Client: The target is a DUF4180 domain-containing protein from Bacteroidota: MQIRYRNENGRSIALVEADSVIFNTVQDMLDVMVGCSWDGAEIIVIEEKHLLPEFFELKSGIAGEMLQKFSNYRLRLGIIGDFSKYDSKSLRDFIRESNRSERILFVESEEDLLRRLG

The starting nanobody, numbered sequentially along the chain, is: QVQLQESGGGLVQAGGSLRLSCAASGYTVSETENGWYRQAPGKEREFVAAIDTEGQTYYADSVKGRFTISRDNAKNTVYLQMNSLKPEDTAVYYCAAMRLRGTKIIYWGQGTQVTVSS

Predicted complex (target, then binder):
């Protein structure tokens, strides 16, 4: 796992880079995000493939727990992936509303993320 | 107003242990995010560990399983227990406090030297 920092429009963005799943527990995800926040990041970007599969099961409560911690640290989360493959109406509604409120940004590419932040 | 005073640094052999203390004044440690950083010669300052207001702890990968952050609210003091020390842990260790209400601000201590000999 590598973390690349980028400054975009005065915002520090931490981009997490890895080839596969790197978060084996919710705590692993929180350790990285909290550490990035302490390093000055305002936005943390991961890929869908880095996440626990249960994140996309809303009943697991994982997404809600993460949102609470991000709010406490004044952090935003960007997730790069292919979200068209999910056919759950509740998940699609969550993604749409999350993008609208800019709490979690579900995007298809780094370029798409940067456009939404600009 | 806000003051952070580290102590407990020193010279230790590889495999040894040290306990760092951070005495805080001008704020209440249970009401802030508290953490530890380190900076080795010629390297950037890196995140080590944090404890939030709810008592949840977070660690950098390089120290997980070896270091433990804790606090004593009665003494207004934050600790870093460092076990299984390696030469790579040689650095100046800084305690820090993060205020999240209003503008995010990080207050730093002056640092304490930890030297791990091979």
């Amino acid at each position: 796992m590598q973390i690349r920092y980028r400054n975009e429009n005065g915002r520090s963005i931490a981009l997490v880079e890895a080839d596969s799943v790197i978060f084996n527990t919710v705590q692993d995800m929180l350790d990285v995000m909290v550490g990035c926040s302490w390093d000055g990041a305002e936005i943390i970007v991961i890929e869908e493939k880095h996440l626990l599969p249960e994140f996309f099961e809303l009943k697991s409560g994982i997404a809600g727990e993460m949102l609470q911690k991000f709010s406490n640290y004044r952090l935003r989360l960007g997730i790069i992936g292919d979200f068209s493959k999910y056919d759950s109406k509740s998940l699609r509604d969550f993604i749409r509303e999350s993008n609208r409120s800019e709490r979690i940004l579900f995007v298809e590419s780094e370029e798409d993320l940067l456009r939404r932040l600009g | 107003q806000v003051q952070l005073q580290e102590s407990g640094g020193g010279l230790v052999q590889a495999g040894g242990s040290l306990r760092l203390s951070c005495a805080a004044s001008g704020y209440t440690v249970s009401e802030t995010e508290n953490g530890w950083y380190r900076q080795a010669p010629g390297k950037e300052r890196e995140f080590v560990a944090a404890i939030d207001t709810e008592g949840q702890t977070y660690y950098a990968d390089s120290v997980k399983g070896r270091f433990t952050i804790s606090r004593d609210n009665a003494k207004n003091t934050v600790y870093l227990q460092m076990n299984s020390l390696k030469p790579e842990d040689t650095a100046v260790y800084y305690c820090a406090a993060m205020r999240l209400r209003g503008t995010k601000i990080i207050y730093w201590g002056q640092g304490t030297q930890v030297t791990v000999s091979s």

Consultant: Every structure and binding effect discussed here is a computed prediction, not a measurement.

Client: Does changing the binder's lysine 104 to phenylalanine make a tighter or a looser binder?

Consultant: Far looser, by prediction. Lys104, in CDR3, hydrogen-bonds to both the side chain and the backbone of the target's Ser37. Phenylalanine's ring cannot donate those bonds, which may be why the variant finds no reliable binding position. The starting design remains our template, the best design so far.

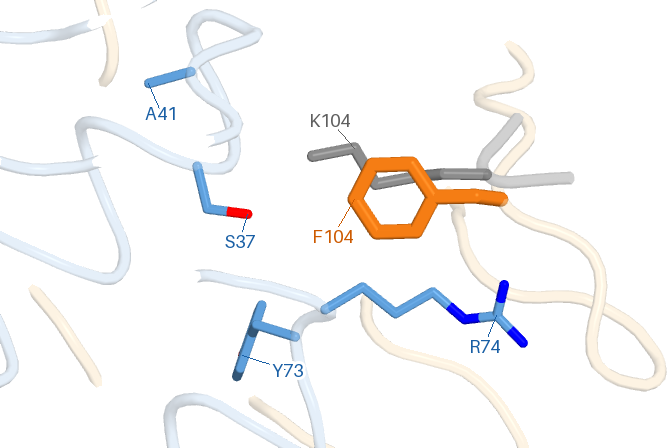
Lysine 104 to phenylalanine, overlaid on the earlier pose near Ser37 and Arg74, with the old side chain gray, the new one orange and target residues blue. Each close-up shows one of several predicted models, with close polar atoms joined by dashes; the description keeps to bonds found in a majority of the models.

Client: Is tyrosine 58 to leucine tolerated without loss of affinity?

Consultant: No, predicted affinity falls sharply. This CDR2 tyrosine lies against the target's helical residues Leu30, Asp31 and Val34, and hydrogen-bonds to its Lys69. Leucine is hydrophobic but has neither the broad ring nor the hydroxyl, and the modelled complex becomes uncertain.

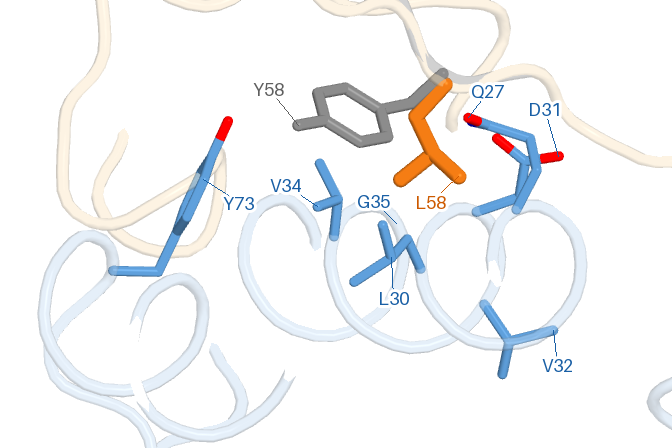
Tyrosine 58 to leucine, overlaid on the earlier pose beside the target's Leu30, Asp31 and Val34.

Client: Does the variant with tyrosine 58 to isoleucine lose affinity?

Consultant: Yes, the computed loss is large, and no dependable arrangement emerges. Isoleucine branches close to the backbone and cannot hydrogen-bond to the target's Lys69. It seems a compact, greasy side chain cannot replace the flat ring along the helix.

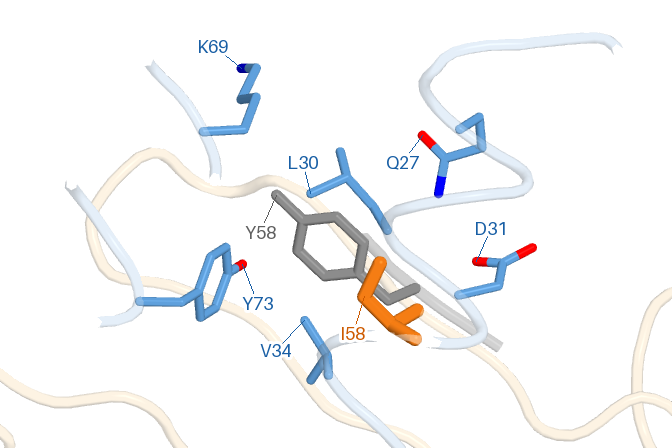
Tyrosine 58 to isoleucine, with the target's Leu30, Asp31, Val34 and Lys69.

Client: With glutamate 33 to leucine, would the binder hold the target more firmly?

Consultant: No, less firmly, the prediction says. Glu33, in CDR1, rests against the target's Tyr73 and hydrogen-bonds to it. Leucine still touches Tyr73 and adds Trp38, while the binder's Phe47 gains contact with Val34. But the hydrogen bond goes, as do the links from the binder's Asp52 and Tyr58 to the target's Lys69. The extra packing apparently fails to repay those polar losses.

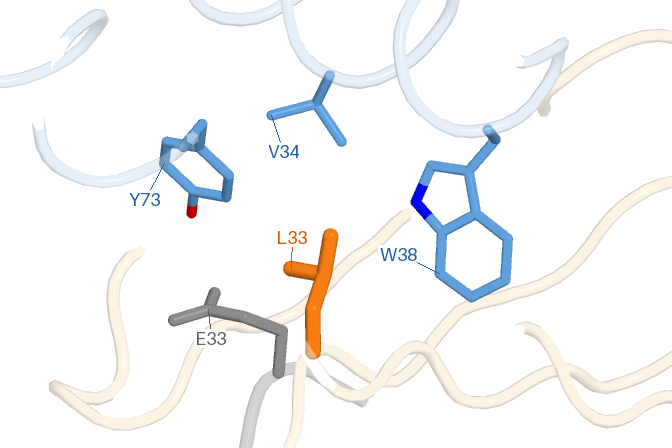
Glutamate 33 to leucine, with the target's Val34, Trp38 and Tyr73.

Client: In your opinion, does glycine 102 to tyrosine push affinity up or down?

Consultant: Down, and far down in the prediction. Gly102, in CDR3, hydrogen-bonds through its backbone to the target's Arg74. With tyrosine, the binder's placement is unreliable. The loop may need glycine's flexibility here, or simply lack room for a ring.

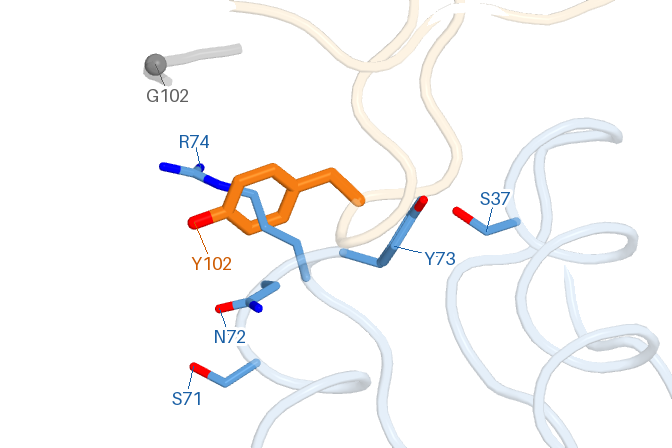
Glycine 102 to tyrosine, overlaid on the earlier pose near the target's Asn72, Tyr73 and Arg74.

Client: Compared with the template, is the variant with glutamine 56 to aspartate tighter or looser?

Consultant: Tighter, as modelled. Gln56, in CDR2, only grazes the target's Gln27 and Lys69. Aspartate forms a salt bridge with Lys69, and the binder's nearby Asp52 gains packing against the target's Tyr73. Offering a negative charge to that positive lysine is the likely benefit. This variant becomes the template, so Asp56 is carried forward.

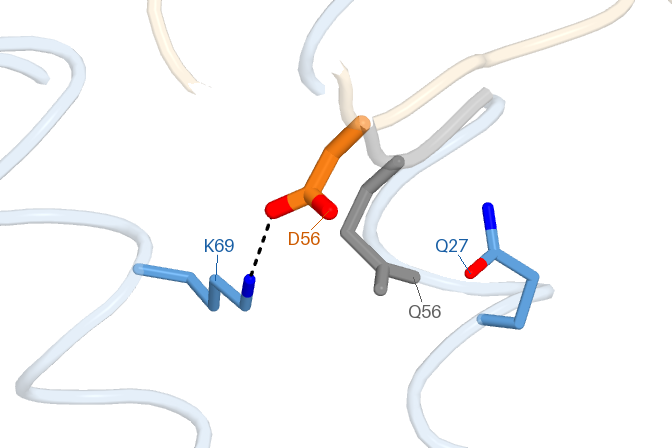
Glutamine 56 to aspartate, with the target's Gln27 and Lys69.

Client: Can the binder take lysine 104 to glycine without losing affinity?

Consultant: No, a large loss is expected, with no trustworthy docking. Removing the side chain removes its hydrogen bonds to the target's Ser37. Since both a bulky ring and no side chain at all fare badly, the common cause is probably the missing amino group.

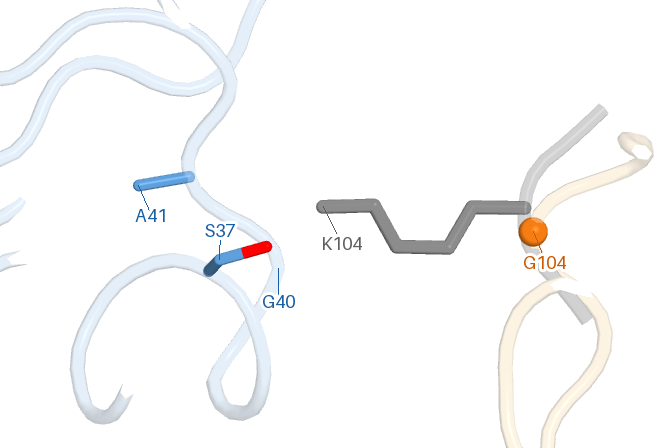
Lysine 104 to glycine, overlaid on the earlier pose near the target's Ser37, Gly40 and Ala41.

Client: Does tyrosine 58 to asparagine cost any affinity?

Consultant: Yes, a great deal, by prediction. In the current template, Tyr58 still covers the target's Leu30, Asp31 and Val34. Asparagine can form hydrogen bonds but is probably too small to cover that surface, and the variant has no convincing bound position.

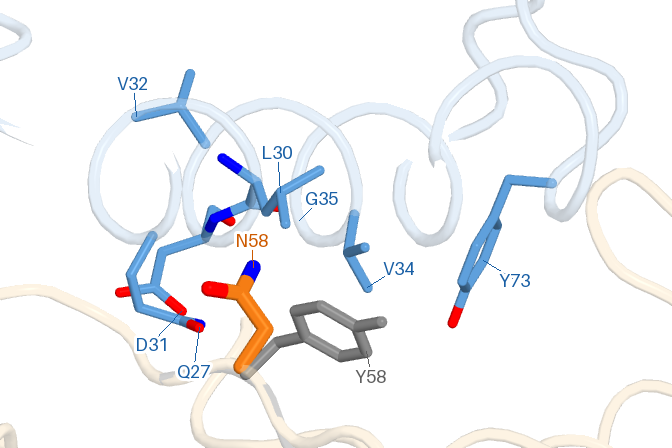
Tyrosine 58 to asparagine, overlaid on the earlier pose beside the target's Leu30, Asp31 and Val34.

Client: Would the binder's glycine 35 to lysine give a firmer grip?

Consultant: No, the modelled grip is much weaker. This CDR1 glycine makes only glancing contact with the target's Trp38, and with lysine the complex is poorly defined. Its importance may lie in the space it leaves, since the binder's Tyr37, Phe47, Ala50, Met98 and Ile106 all close around that tryptophan.

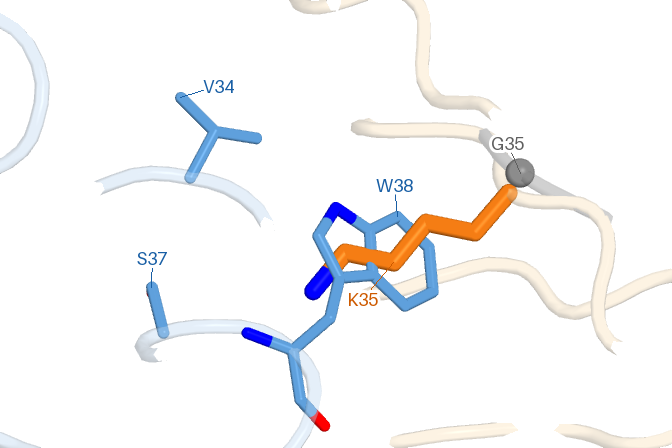
The binder's glycine 35 to lysine, overlaid on the earlier pose near the target's Val34, Ser37 and Trp38.

Client: Which way does tyrosine 58 to methionine move affinity?

Consultant: Steeply down, according to the prediction, and the binding geometry is left in doubt. Methionine is long and adaptable, yet it fares like leucine, isoleucine and asparagine. None of them is aromatic, which suggests that the target's Leu30, Asp31 and Val34 suit a broad, flat partner. These variants do not separate the ring's contribution from the hydroxyl's.

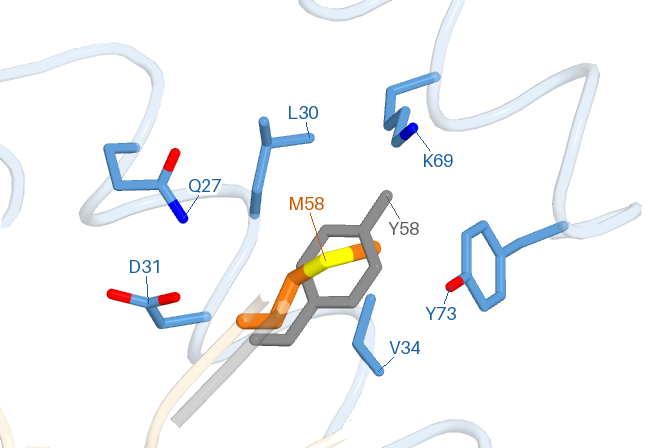
Tyrosine 58 to methionine, with the target's Leu30, Asp31, Val34 and Lys69.

Client: Is the binder tighter or looser with its glycine 35 changed to arginine?

Consultant: It is predicted to be much looser. As with lysine, a long, positive side chain replaces a residue that just brushes the target's Trp38, and no credible complex results. Crowding or a buried charge could be responsible; the two variants cannot tell these apart.

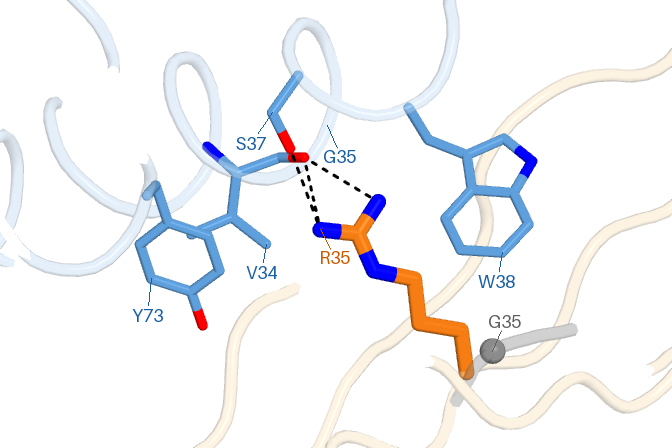
The binder's glycine 35 to arginine, with the target's Val34, Gly35, Ser37 and Trp38.

Client: Is asparagine 34 to aspartate tolerated?

Consultant: Yes, with computed affinity about unchanged. Either residue at this CDR1 position only skims the target's Trp38. Elsewhere, the binder's Asp52 gains a hydrogen bond to the target's Tyr73, while its Tyr37 loses hydrogen bonds to Asp39 and its Ala96 loses contact with Trp38. These shifts bring no net advantage, so the template keeps asparagine.

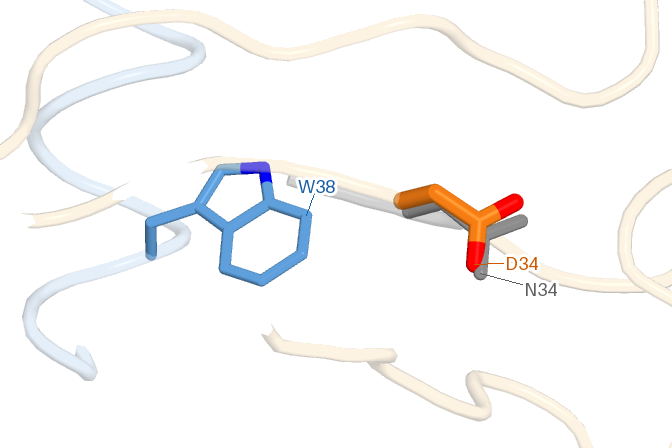
Asparagine 34 to aspartate, with the target's Trp38.

Client: Does the variant with isoleucine 106 to tryptophan lose affinity?

Consultant: Yes, the predicted drop is severe. Ile106, in CDR3, sits against the target's Trp38. With tryptophan, the binder cannot be placed with confidence. A double ring is plausibly too large for a spot already shared by several side chains.

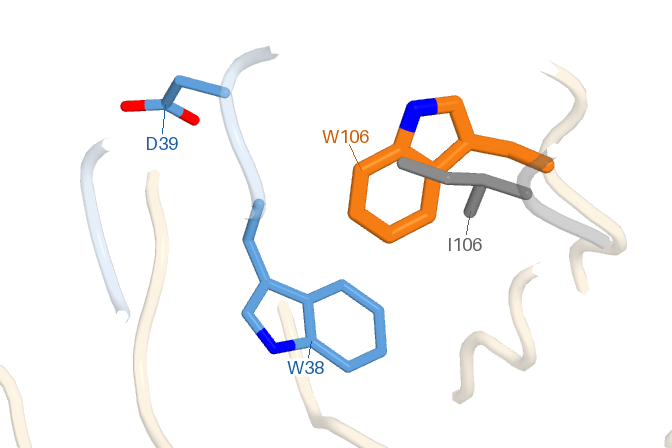
Isoleucine 106 to tryptophan, overlaid on the earlier pose near the target's Trp38 and Asp39.

Client: Would aspartate 52 to tryptophan make the binder hold on more firmly?

Consultant: No, far less firmly, as computed. Asp52, in CDR2, touches the target's Tyr73. Tryptophan keeps that contact and also reaches Val34, but the binder's Glu33 loses both its packing and its hydrogen bond with Tyr73, and Ala96 comes away from Trp38. The ring seems to disturb its neighbours, and it also removes a negative charge near the target's Lys69.

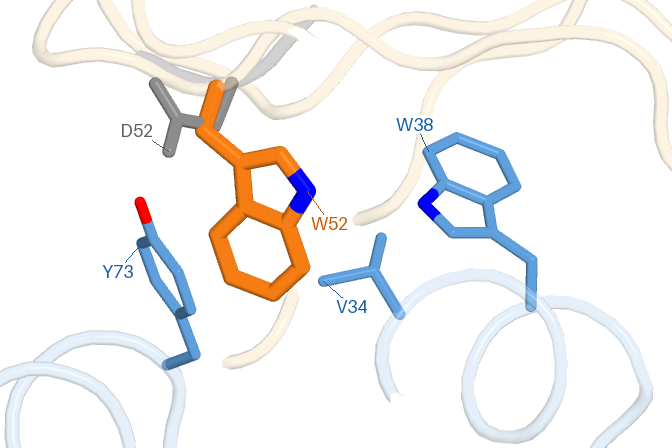
Aspartate 52 to tryptophan, with the target's Val34, Trp38 and Tyr73.

Client: What is your view of isoleucine 106 to methionine: affinity up or down?

Consultant: Neither, the prediction suggests. Methionine rests on the target's Trp38 as isoleucine does. The binder's Tyr37 loses its hydrogen bonds to Asp39, and Asp52 its packing on Tyr73, at little apparent cost. Position 106 seems to accept a medium-sized hydrophobic residue, though not tryptophan's bulk. The template retains isoleucine.

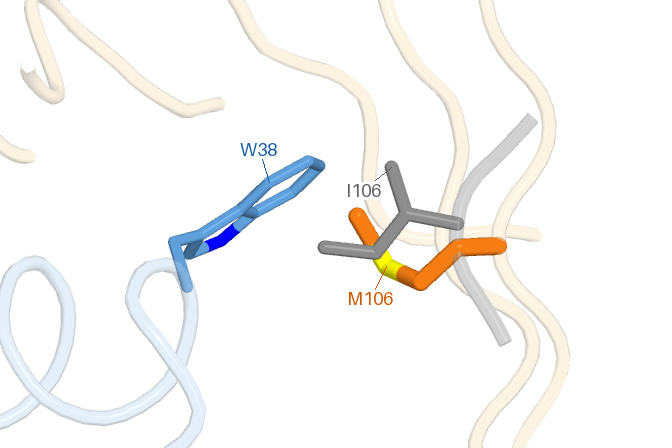
Isoleucine 106 to methionine, with the target's Trp38.

Client: Against the template, does arginine 101 to glutamine bind more tightly or more loosely?

Consultant: Neither; its expected affinity roughly matches the template's. Arg101, in CDR3, has only marginal contact with the target's Arg74, and so does glutamine. Removing a positive charge near another might look helpful, but the two seem too weakly engaged for it to matter. Arginine stays.

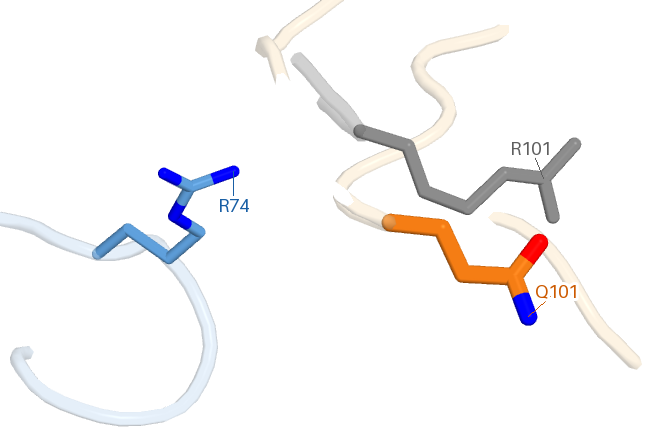
Arginine 101 to glutamine, with the target's Arg74.

Client: Is methionine 98 to arginine tolerated without loss of affinity?

Consultant: Yes, and predicted affinity even improves. Met98, in CDR3, lies against the target's Trp38. Arginine preserves that packing and adds hydrogen bonds to the side chain and backbone of Ser37, whose backbone bond to the binder's Lys104 is lost. At the target's Tyr73, Asp52 trades packing for a hydrogen bond, Glu33 loses its hydrogen bond, and Arg101 makes contact. Arginine probably suits the site because its long stem can lie along the ring while its tip reaches the serine. This variant becomes the template.

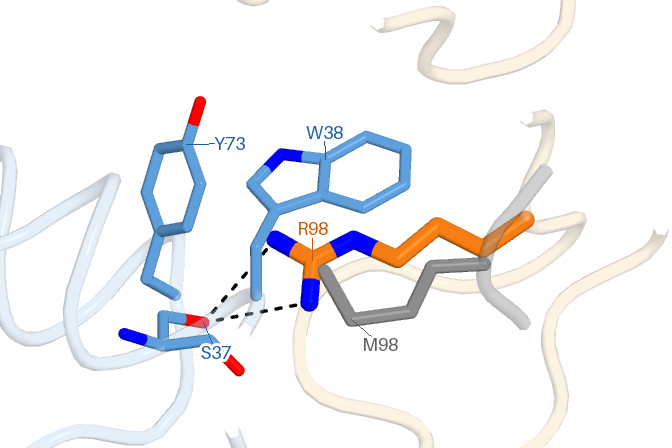
Methionine 98 to arginine, with the target's Ser37, Trp38 and Tyr73.

Client: Which design is best overall?

Consultant: The one combining glutamine 56 to aspartate with methionine 98 to arginine. It is predicted to bind far better than the starting design, with a confidently modelled interface: QVQLQESGGGLVQAGGSLRLSCAASGYTVSETENGWYRQAPGKEREFVAAIDTEGDTYYADSVKGRFTISRDNAKNTVYLQMNSLKPEDTAVYYCAARRLRGTKIIYWGQGTQVTVSS

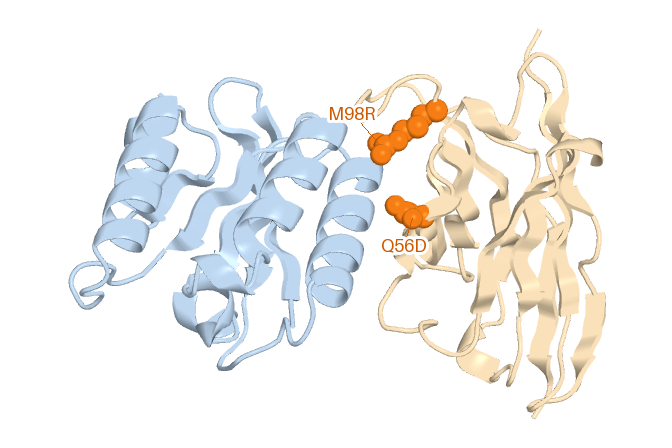
The whole final complex, with the target pale blue, the binder pale orange and side chains that differ from the start as orange spheres.

Client: What does this target want from a binder?

Consultant: The predictions favor a snug enclosure for the target's Trp38, made by the binder's Tyr37, Phe47, Ala50, Arg98 and a medium hydrophobic residue at 106, with glycine at 35 apparently leaving room. They favor tyrosine at 58 across the target's Leu30, Asp31 and Val34. Alongside it, the backbones of the binder's Thr57 and Tyr59 bond to Gln27 and Asp31, and its Lys64 pairs with Asp28 and Asp31.

Polar groups should meet matching partners. In the best design, the binder's Asp52, Glu54 and Asp56 all form salt bridges with the target's Lys69, while Glu33 and Asp52 border Tyr73. The target's Ser37 suits long hydrogen-bond donors: Arg98 ends up in that role, and Lys104 resists replacement in the designs that precede it.

The predictions argue against large rings at binder positions 52, 102, 104 and 106, long positive side chains at 35, non-aromatic replacements at 58, and trading Glu33 for leucine. Extra hydrophobic contact does not appear to pay here when it costs the surrounding polar bonds.